Substitutions in a minibinder against ribosomal RNA large subunit methyltransferase H

The surface covered by this binder comprised a largely hydrophobic stretch of helices and the neighbouring loops, where backbone groups lay open to hydrogen bonding. It belonged to ribosomal RNA large subunit methyltransferase H from Sulfurovum sp., and the 90-residue minibinder met it mainly with its first helix and a long loop.

Target sequence: MKINVIIIDKKGKDQLYAPLIEHYKKISKPFAKVEVIELFDKEIAKAQDISPEAAQRSYSKALEKYLGSGINIALDPASKEVDSFEFAKLLKDSVTVNFYIGGAYGFERDFLSKCNNAVSFGKITLSHKLVKVVLMEQIFRGLTINHNHPYHK

Starting binder sequence: SHHEEEEATRLAAEALRDAIELELAFQEARRARGLPPPFGTPYGADFPDDDDDDLSELDGVDFSTPAGARKYADFLRRQAEEVRRQHHHQ

Modelled complex:
């Protein structure tokens, strides 16, 4: 099983949360290969300076190439909240699962309509860096649920 | 070993909790100063001050050992305490 976490995010020099990301990748390995893909090009930078709509469109353009196969799930705070059991069901019986985290202006509706699901962990505001870690922990938790592996609650 | 990985995983859960508290403390401190909330959607928020703390203490941190995991968790806890202390001394 392969899981991709694809995020619209600038790379920084310092990565405060990198040790957590690597840990969750490592402990998920018995169940799935988890990769993190960070995207931020000059077209996104330009579009963010133009308008919210241009920004959202630029995110869709960067992300569309990943929609070709597997199950596509947008992480979107305006979508249905899920608990860990509901989240684990999203990972069942799939060869490839792609998770998407948008940029600062969020997703355009057209991109969300192309995803198989859009889910929320709630409306609390977190940085891109931290929301990525939260998603990585939830992926690990969901994998342990599906494989009946104990994980401390 | 298996026991070391379990301990590192527990420490990672503590560190993630501390990281969430740190970001909530930053937001509270900004609000108390009359500053605008972080820019962007709740999951795409841009925190403009991802910045000036020296992260060299985290160089080569390795969660494969409990010692590495404890070092990281202690660092995050200290950062969250520092933000709270600065807020309370206003």
């Amino acid at each position: 099983m392969k899981i991709n976490v694809i995020i619209i995010d600038k790379k920084g020099k310092d990565q405060l949360y990198a040790p957590l990301i690597e840990h969750y990748k490592k402990i998920s390995k018995p169940f799935a290969k988890v990769e993190v893909i960070e995207l931020f090009d000059k077209e996104i930078a330009k579009a963010q300076d133009i308008s919210p709509e241009a920004a959202q469109r630029s995110y869709s353009k960067a992300l569309e190439k990943y929609l070709g196969s597997g199950i596509n799930i947008a992480l979107d705070p305006a979508s249905k909240e899920v608990d860990s059991f509901e989240f684990a069901k999203l990972l069942k019986d799939s060869v490839t699962v792609n998770f998407y985290i948008g940029g600062a202006y969020g997703f355009e509706r057209d991109f969300l309509s192309k995803c198989n699901n859009a889910v929320s962990f709630g409306k609390i505001t977190l940085s891109h860096k931290l929301v990525k870690v939260v998603l990585m922990e939830q992926i690990f938790r969901g994998l342990t649920i599906n494989h009946n592996h104990p994980y401390h609650k | 070993s298996h026991h070391e990985e379990e301990e590192a995983t527990r420490l990672a859960a503590e560190a993630l909790r501390d990281a969430i508290e740190l970001e909530l403390a930053f937001q509270e401190a900004r609000r108390a100063r009359g500053l605008p909330p972080p820019f962007g959607t709740p999951y795409g928020a841009d925190f403009p001050d991802d910045d000036d703390d020296d992260l060299s203490e985290l160089d080569g941190v390795d969660f494969s050992t409990p010692a590495g995991a404890r070092k990281y968790a202690d660092f995050l806890r200290r950062q969250a305490e520092e933000v709270r202390r600065q807020h309370h001394h206003q």

All structures and binding effects described here were computed, not measured. Each mutant was built on and compared with the working design, the best sequence up to that point, and replaced it only if predicted to bind better.

1. The first mutant combined A12M and P42G. In the binder's first helix, A12 had touched target H23, while loop residue P42 had rested against target P77 and T125 and shared a backbone hydrogen bond with L126. The pair improved predicted affinity and entered the working design. M12 reached target P19 and L20 as well as H23, and G42 bonded instead to the backbone of target A104. Better hydrophobic coverage or a more flexible loop could have been responsible, but the substitutions were not tested separately.

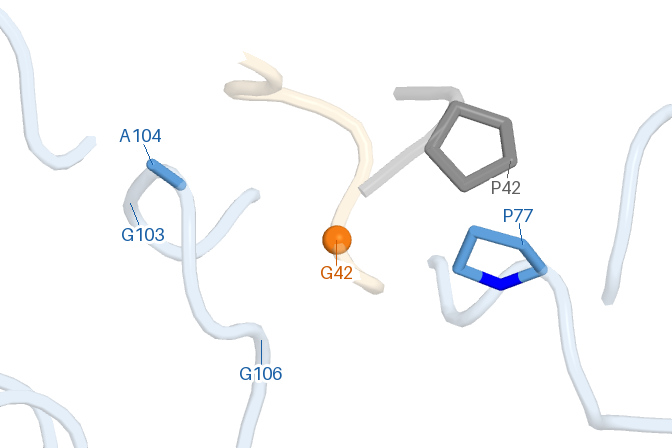
P42G near target P77, G103, A104 and G106, with the old binder laid onto the new pose, the old residue gray, the new orange and target residues blue. Throughout, dashed lines are the polar contacts of just the one model drawn; the description keeps to bonds found in a majority of the models.

2. D50L, in the second helix, replaced an aspartate that formed a salt bridge with target K129. The model suggested that binding would probably be untouched, and D50 stayed. L50 lay against target L16, so a hydrophobic contact may simply have offset the lost charge pair.

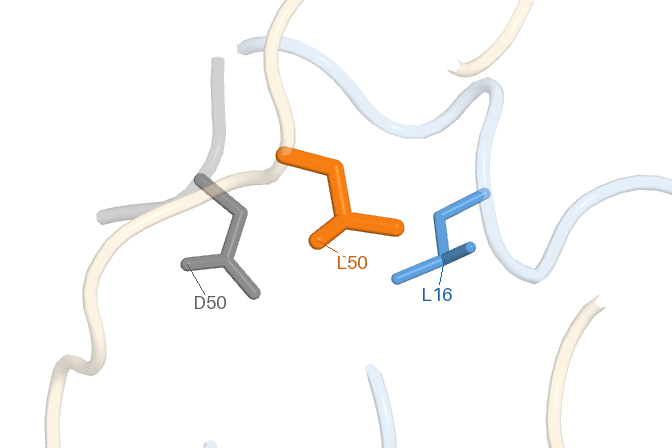
D50L beside target L16, with the old binder laid onto the new pose.

3. D53I changed a loop aspartate that only grazed target L16. With it, the binder was predicted to grip slightly better, and I53 was carried forward. The isoleucine settled against that leucine, plausibly a better partner for it than a carboxylate. Nearby, binder D50 also reached target L16, and binder D51 gained a salt bridge to target K129.

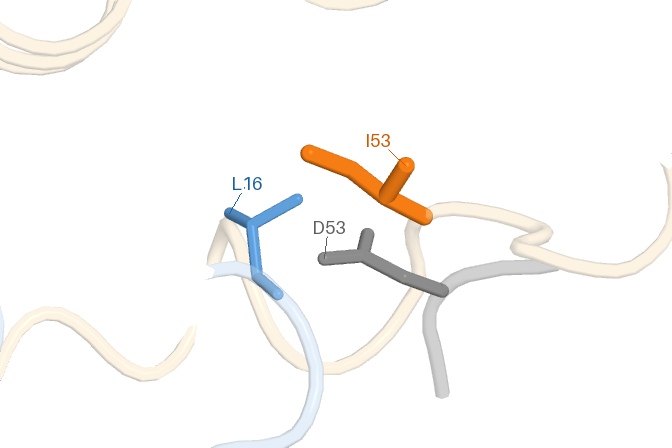
D53I beside target L16.

4. D50L was tried again, now alongside I53, where D50 touched target L16 and paired with K129. Relative to the working design, it slightly strengthened the modelled association and was kept. L50 joined I53 against target L16. Binder D51 may by then have been able to satisfy target K129, making the aspartate cheaper to lose than in mutant 2.

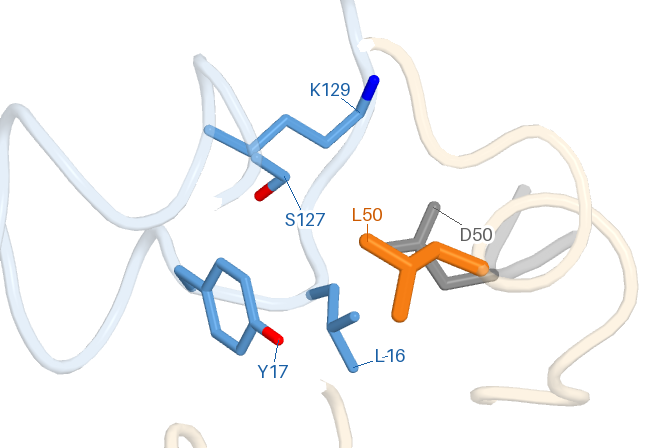
D50L among target L16, Y17, S127 and K129.

5. Y43W enlarged a loop tyrosine that sat among target L75, D76, P77 and V131, hydrogen bonding to S120 and the backbone of F121 and G122. Predicted engagement remained steady, so Y43 stayed. Tryptophan lost those bonds but contacted target L75, P77, F121 and V131, and its larger nonpolar surface may have compensated.

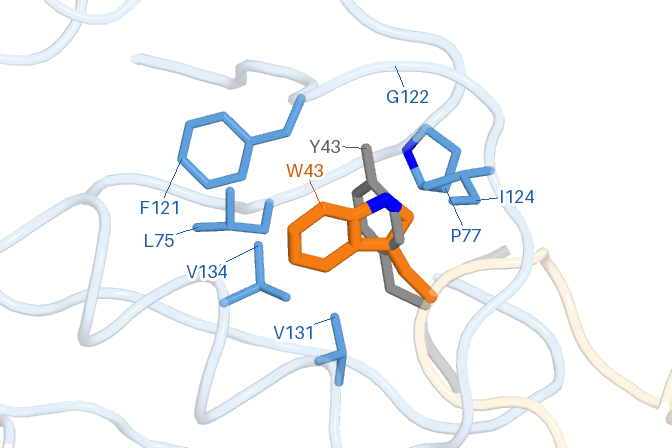
Y43W among target L75, P77, F121 and V131.

6. L24E and Y72L came together. L24, in the first helix, had touched target I124, while Y72, in the third, had covered target P19 and L20 and bonded to the backbone of L16. The pair left computed affinity as it was and was set aside. E24 found no lasting partner and L72 kept only target P19, losses that did not account for the unchanged result.

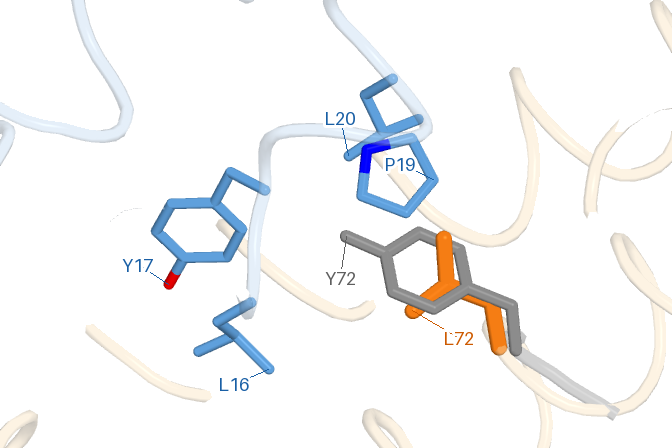
Y72L near target L16, Y17, P19 and L20.

7. T9Y and G44N replaced a first-helix threonine lying against target H23 and Y151 and a loop glycine that skimmed the target around G103 and L126. Binding was expected to be unaffected. Y9 met target H23, I27 and H152, while N44 hydrogen bonded to the backbone of target I8, G102 and L126. The new bonds may only have repaid the cost of stripping water from polar groups.

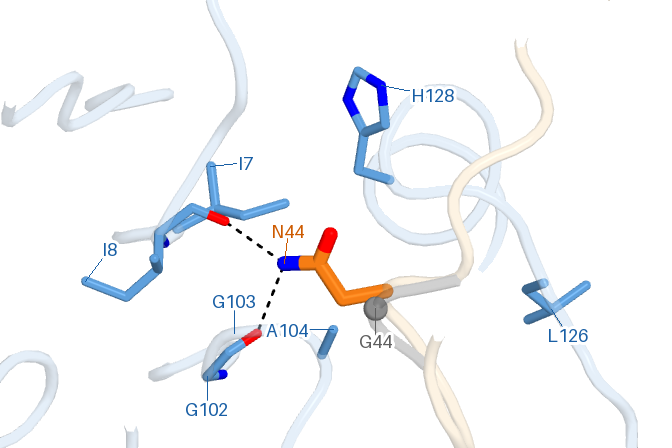
G44N among target I8, G102, G103, L126 and H128.

8. T9L changed the same threonine, beside target H23 and Y151, on its own. The modelled grip was about the same. Leucine contacted target I27 and F140 instead, which, taken with the tyrosine result, suggested that this position could exchange partners with little consequence.

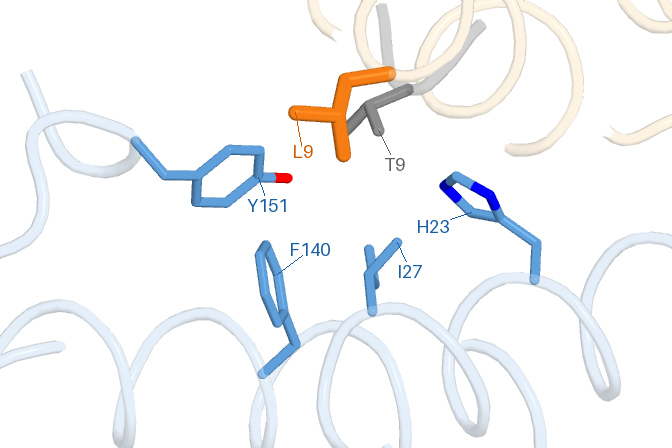
T9L near target H23, I27, F140 and Y151.

9. I20V shortened a first-helix side chain in marginal contact with target I124 and L130. It did not alter the predicted association. Valine brushed the same residues just as lightly, so the missing carbon had probably contributed little.

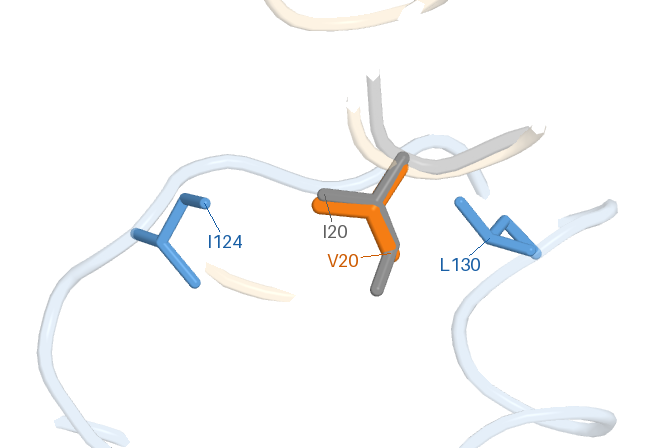
I20V beside target I124 and L130.

10. G42S added a side chain to the loop glycine, which by now shared a backbone hydrogen bond with target L126. Engagement held steady in the model. Serine kept that bond, touched target P77 and bonded to the backbone of K123. Glycine's particular flexibility therefore seemed unnecessary here, although G42 remained in the working design.

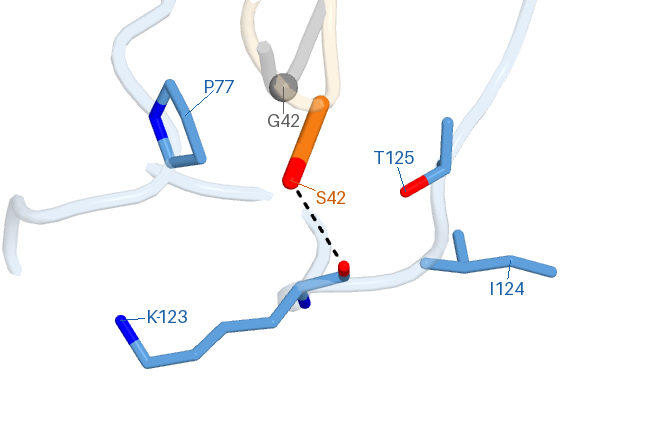
G42S near target P77, K123, I124 and T125.

11. G44I and Y72F altered the glycine loosely adjoining target L126 and H128, and the tyrosine that covered target P19 and L20 and bonded to the backbone of L16. Predicted affinity was unchanged. I44 leaned on target T125 and L126 and made backbone bonds with L126 and H128. F72 kept the ring contacts without the hydrogen bond. The hydroxyl looked dispensable, though gains at position 44 could have masked a cost.

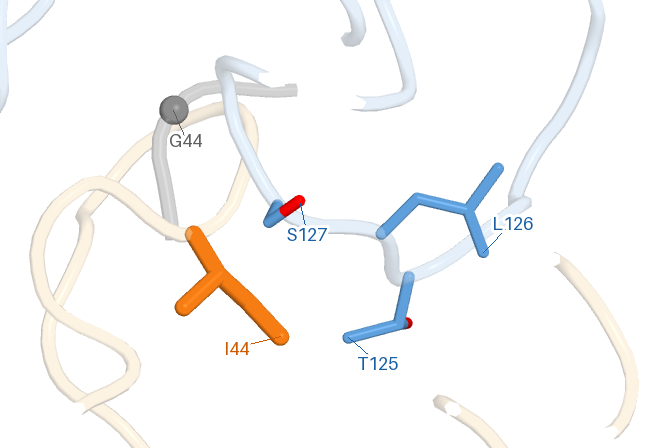
G44I near target T125, L126 and S127, with the old binder laid onto the new pose.

12. E23Y replaced a first-helix glutamate that lay against target L130 and hydrogen bonded to Y17 and to both the side chain and backbone of S127. Binding was predicted to be slightly compromised, and E23 was retained. Tyrosine contacted target L126, S127 and L130 but made none of those bonds, and binder Q27 lost its bond to the backbone of target T125. A carboxylate probably suited this cluster of donors better than a bulky ring.

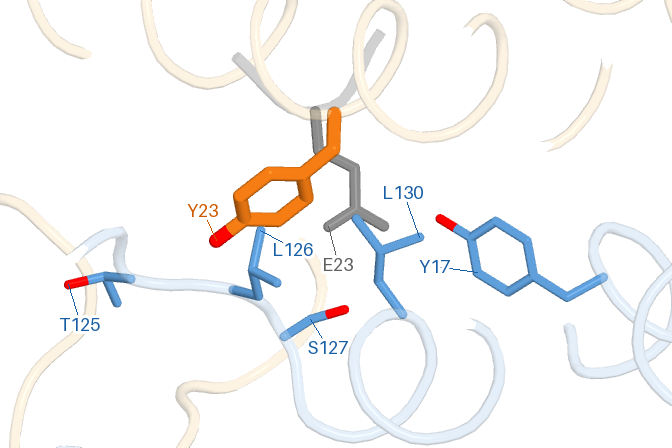
E23Y among target Y17, L126, S127 and L130.

13. I20D was paired with T41Y. I20 had lightly touched target I124 and L130, and loop residue T41 had bonded to the backbone of target A104 through both its main chain and hydroxyl. This binder was computed to grip about as well as the working design. Y41 preserved the main-chain bond and spread over target P77, Y105 and G106. D20 hardly reached the target, which may explain why its charge was tolerated.

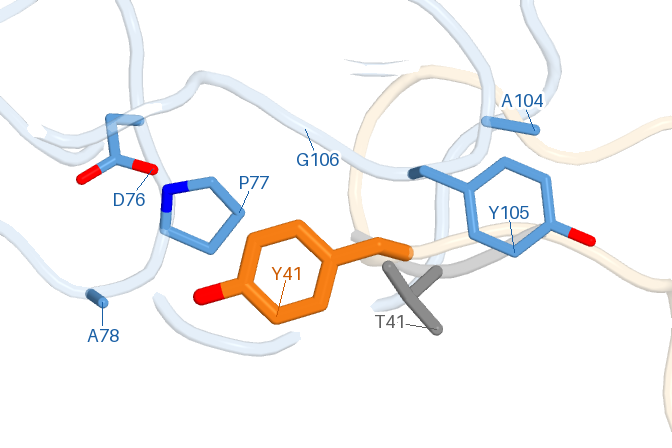
T41Y near target P77, A104, Y105 and G106.

14. F47Y added a hydroxyl to the loop phenylalanine lying along target T125, L126 and S127. The modelled association did not change. Tyrosine stayed against target L126 and S127 and bonded to the backbone of T125, perhaps gaining no more than that backbone had received from water.

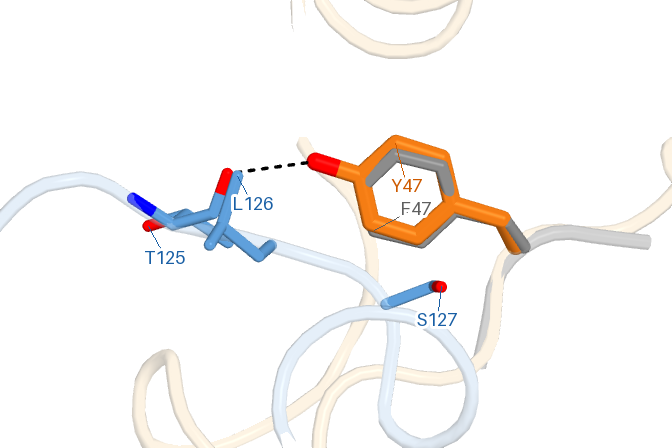
F47Y alongside target T125, L126 and S127.

15. D46Y replaced a loop aspartate resting on target H128. Engagement was predicted to stay level. The tyrosine made no persistent target contact, which suggested that the original side-chain contact was worth little, though new contacts from binder R10 and R17 to the target's C-terminal end may have compensated.

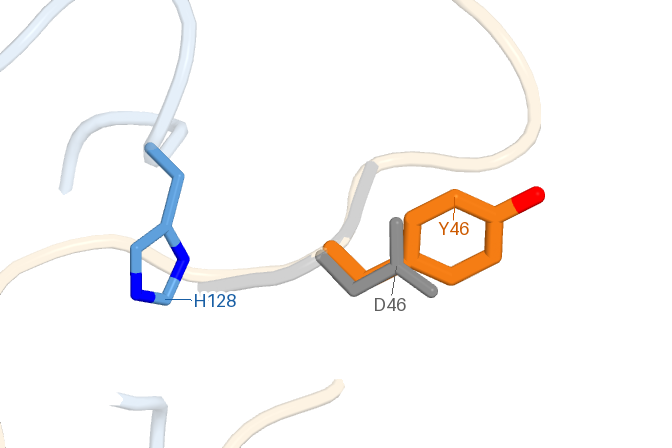
D46Y beside target H128.

16. F39L removed an aromatic ring in the binder's loop that covered target A104 and Y105. Computed affinity stayed where it was. Leucine still reached target Y105, so a smaller hydrophobic side chain appeared sufficient.

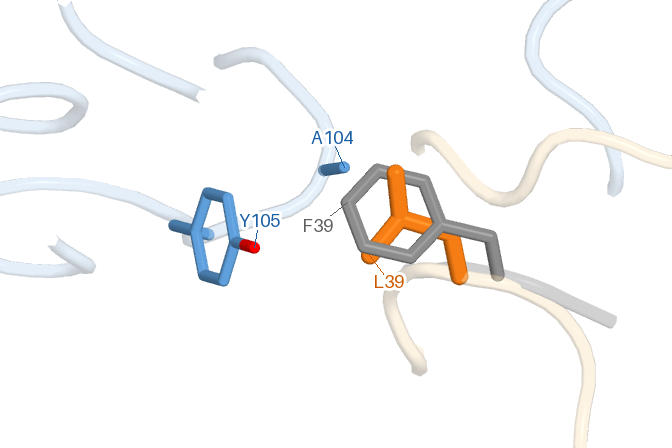
F39L beside target A104 and Y105.

17. Y43R and L55D put charges in place of the tyrosine lodged among target L75, P77 and V131 and a loop leucine touching target Q15 and L16. The model indicated that binding would probably be unaffected, and neither was kept. Arginine preserved those hydrophobic contacts, presumably through its aliphatic stem, and bonded to the backbone of target I124. D55 nearly lost touch with the target, while binder L76 met target L16 and may have filled in.

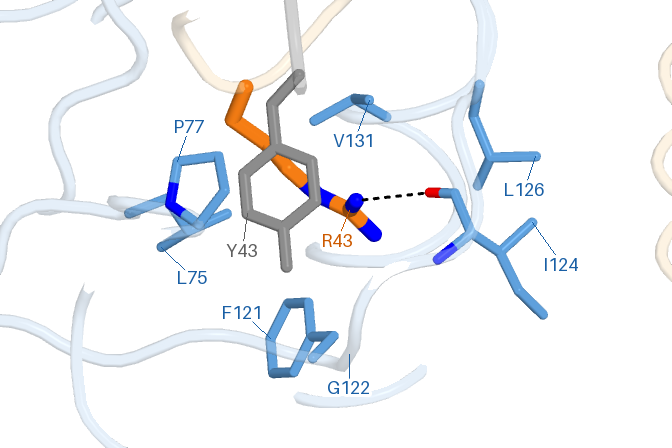
Y43R among target L75, P77, I124 and V131.

The best design overall was mutant 4, carrying A12M, P42G, D50L and D53I. It was predicted to bind far better than the starting sequence, and its interface was modelled with confidence.

Final binder sequence: SHHEEEEATRLMAEALRDAIELELAFQEARRARGLPPPFGTGYGADFPDLDDIDLSELDGVDFSTPAGARKYADFLRRQAEEVRRQHHHQ

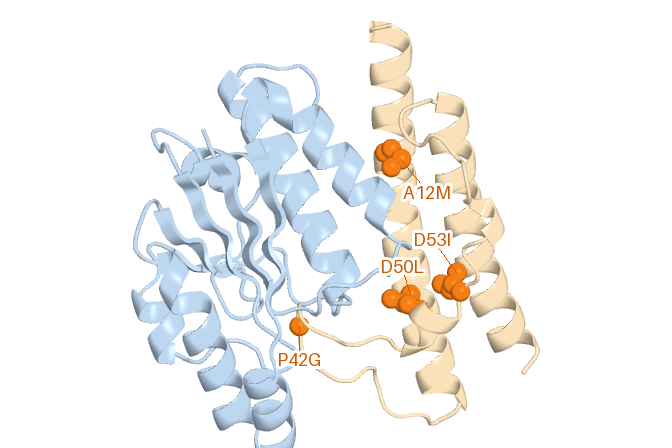
The whole final complex, with the target pale blue, the binder pale orange and side chains that differ from the start shown as orange spheres.

Taken together, the predictions favored hydrophobic coverage of the target from L16 to H23. Binder I53 and L50 each brought a slight gain against target L16, the leucine only once I53 was present. Binder M12 spanned target P19, L20 and H23, although its benefit could not be separated from that of G42. Opposite target Y17 and S127 the preference was polar, for the hydrogen-bonding glutamate at binder position 23.

The binder's long loop carried much of the remaining interface, through backbone bonds at positions 41, 42 and 45 and sizeable side chains at 39, 43 and 47. The predictions were permissive there, accepting leucine at 39, tyrosine at 47 and other large residues with nonpolar surface at 43. Binder L16 and A19 supplied further nonpolar contacts but were never varied. The things to avoid were an aromatic ring in place of binder E23, aspartates at binder positions 50 and 53, and the assumption that extra bulk or hydrogen bonds would by themselves raise predicted affinity.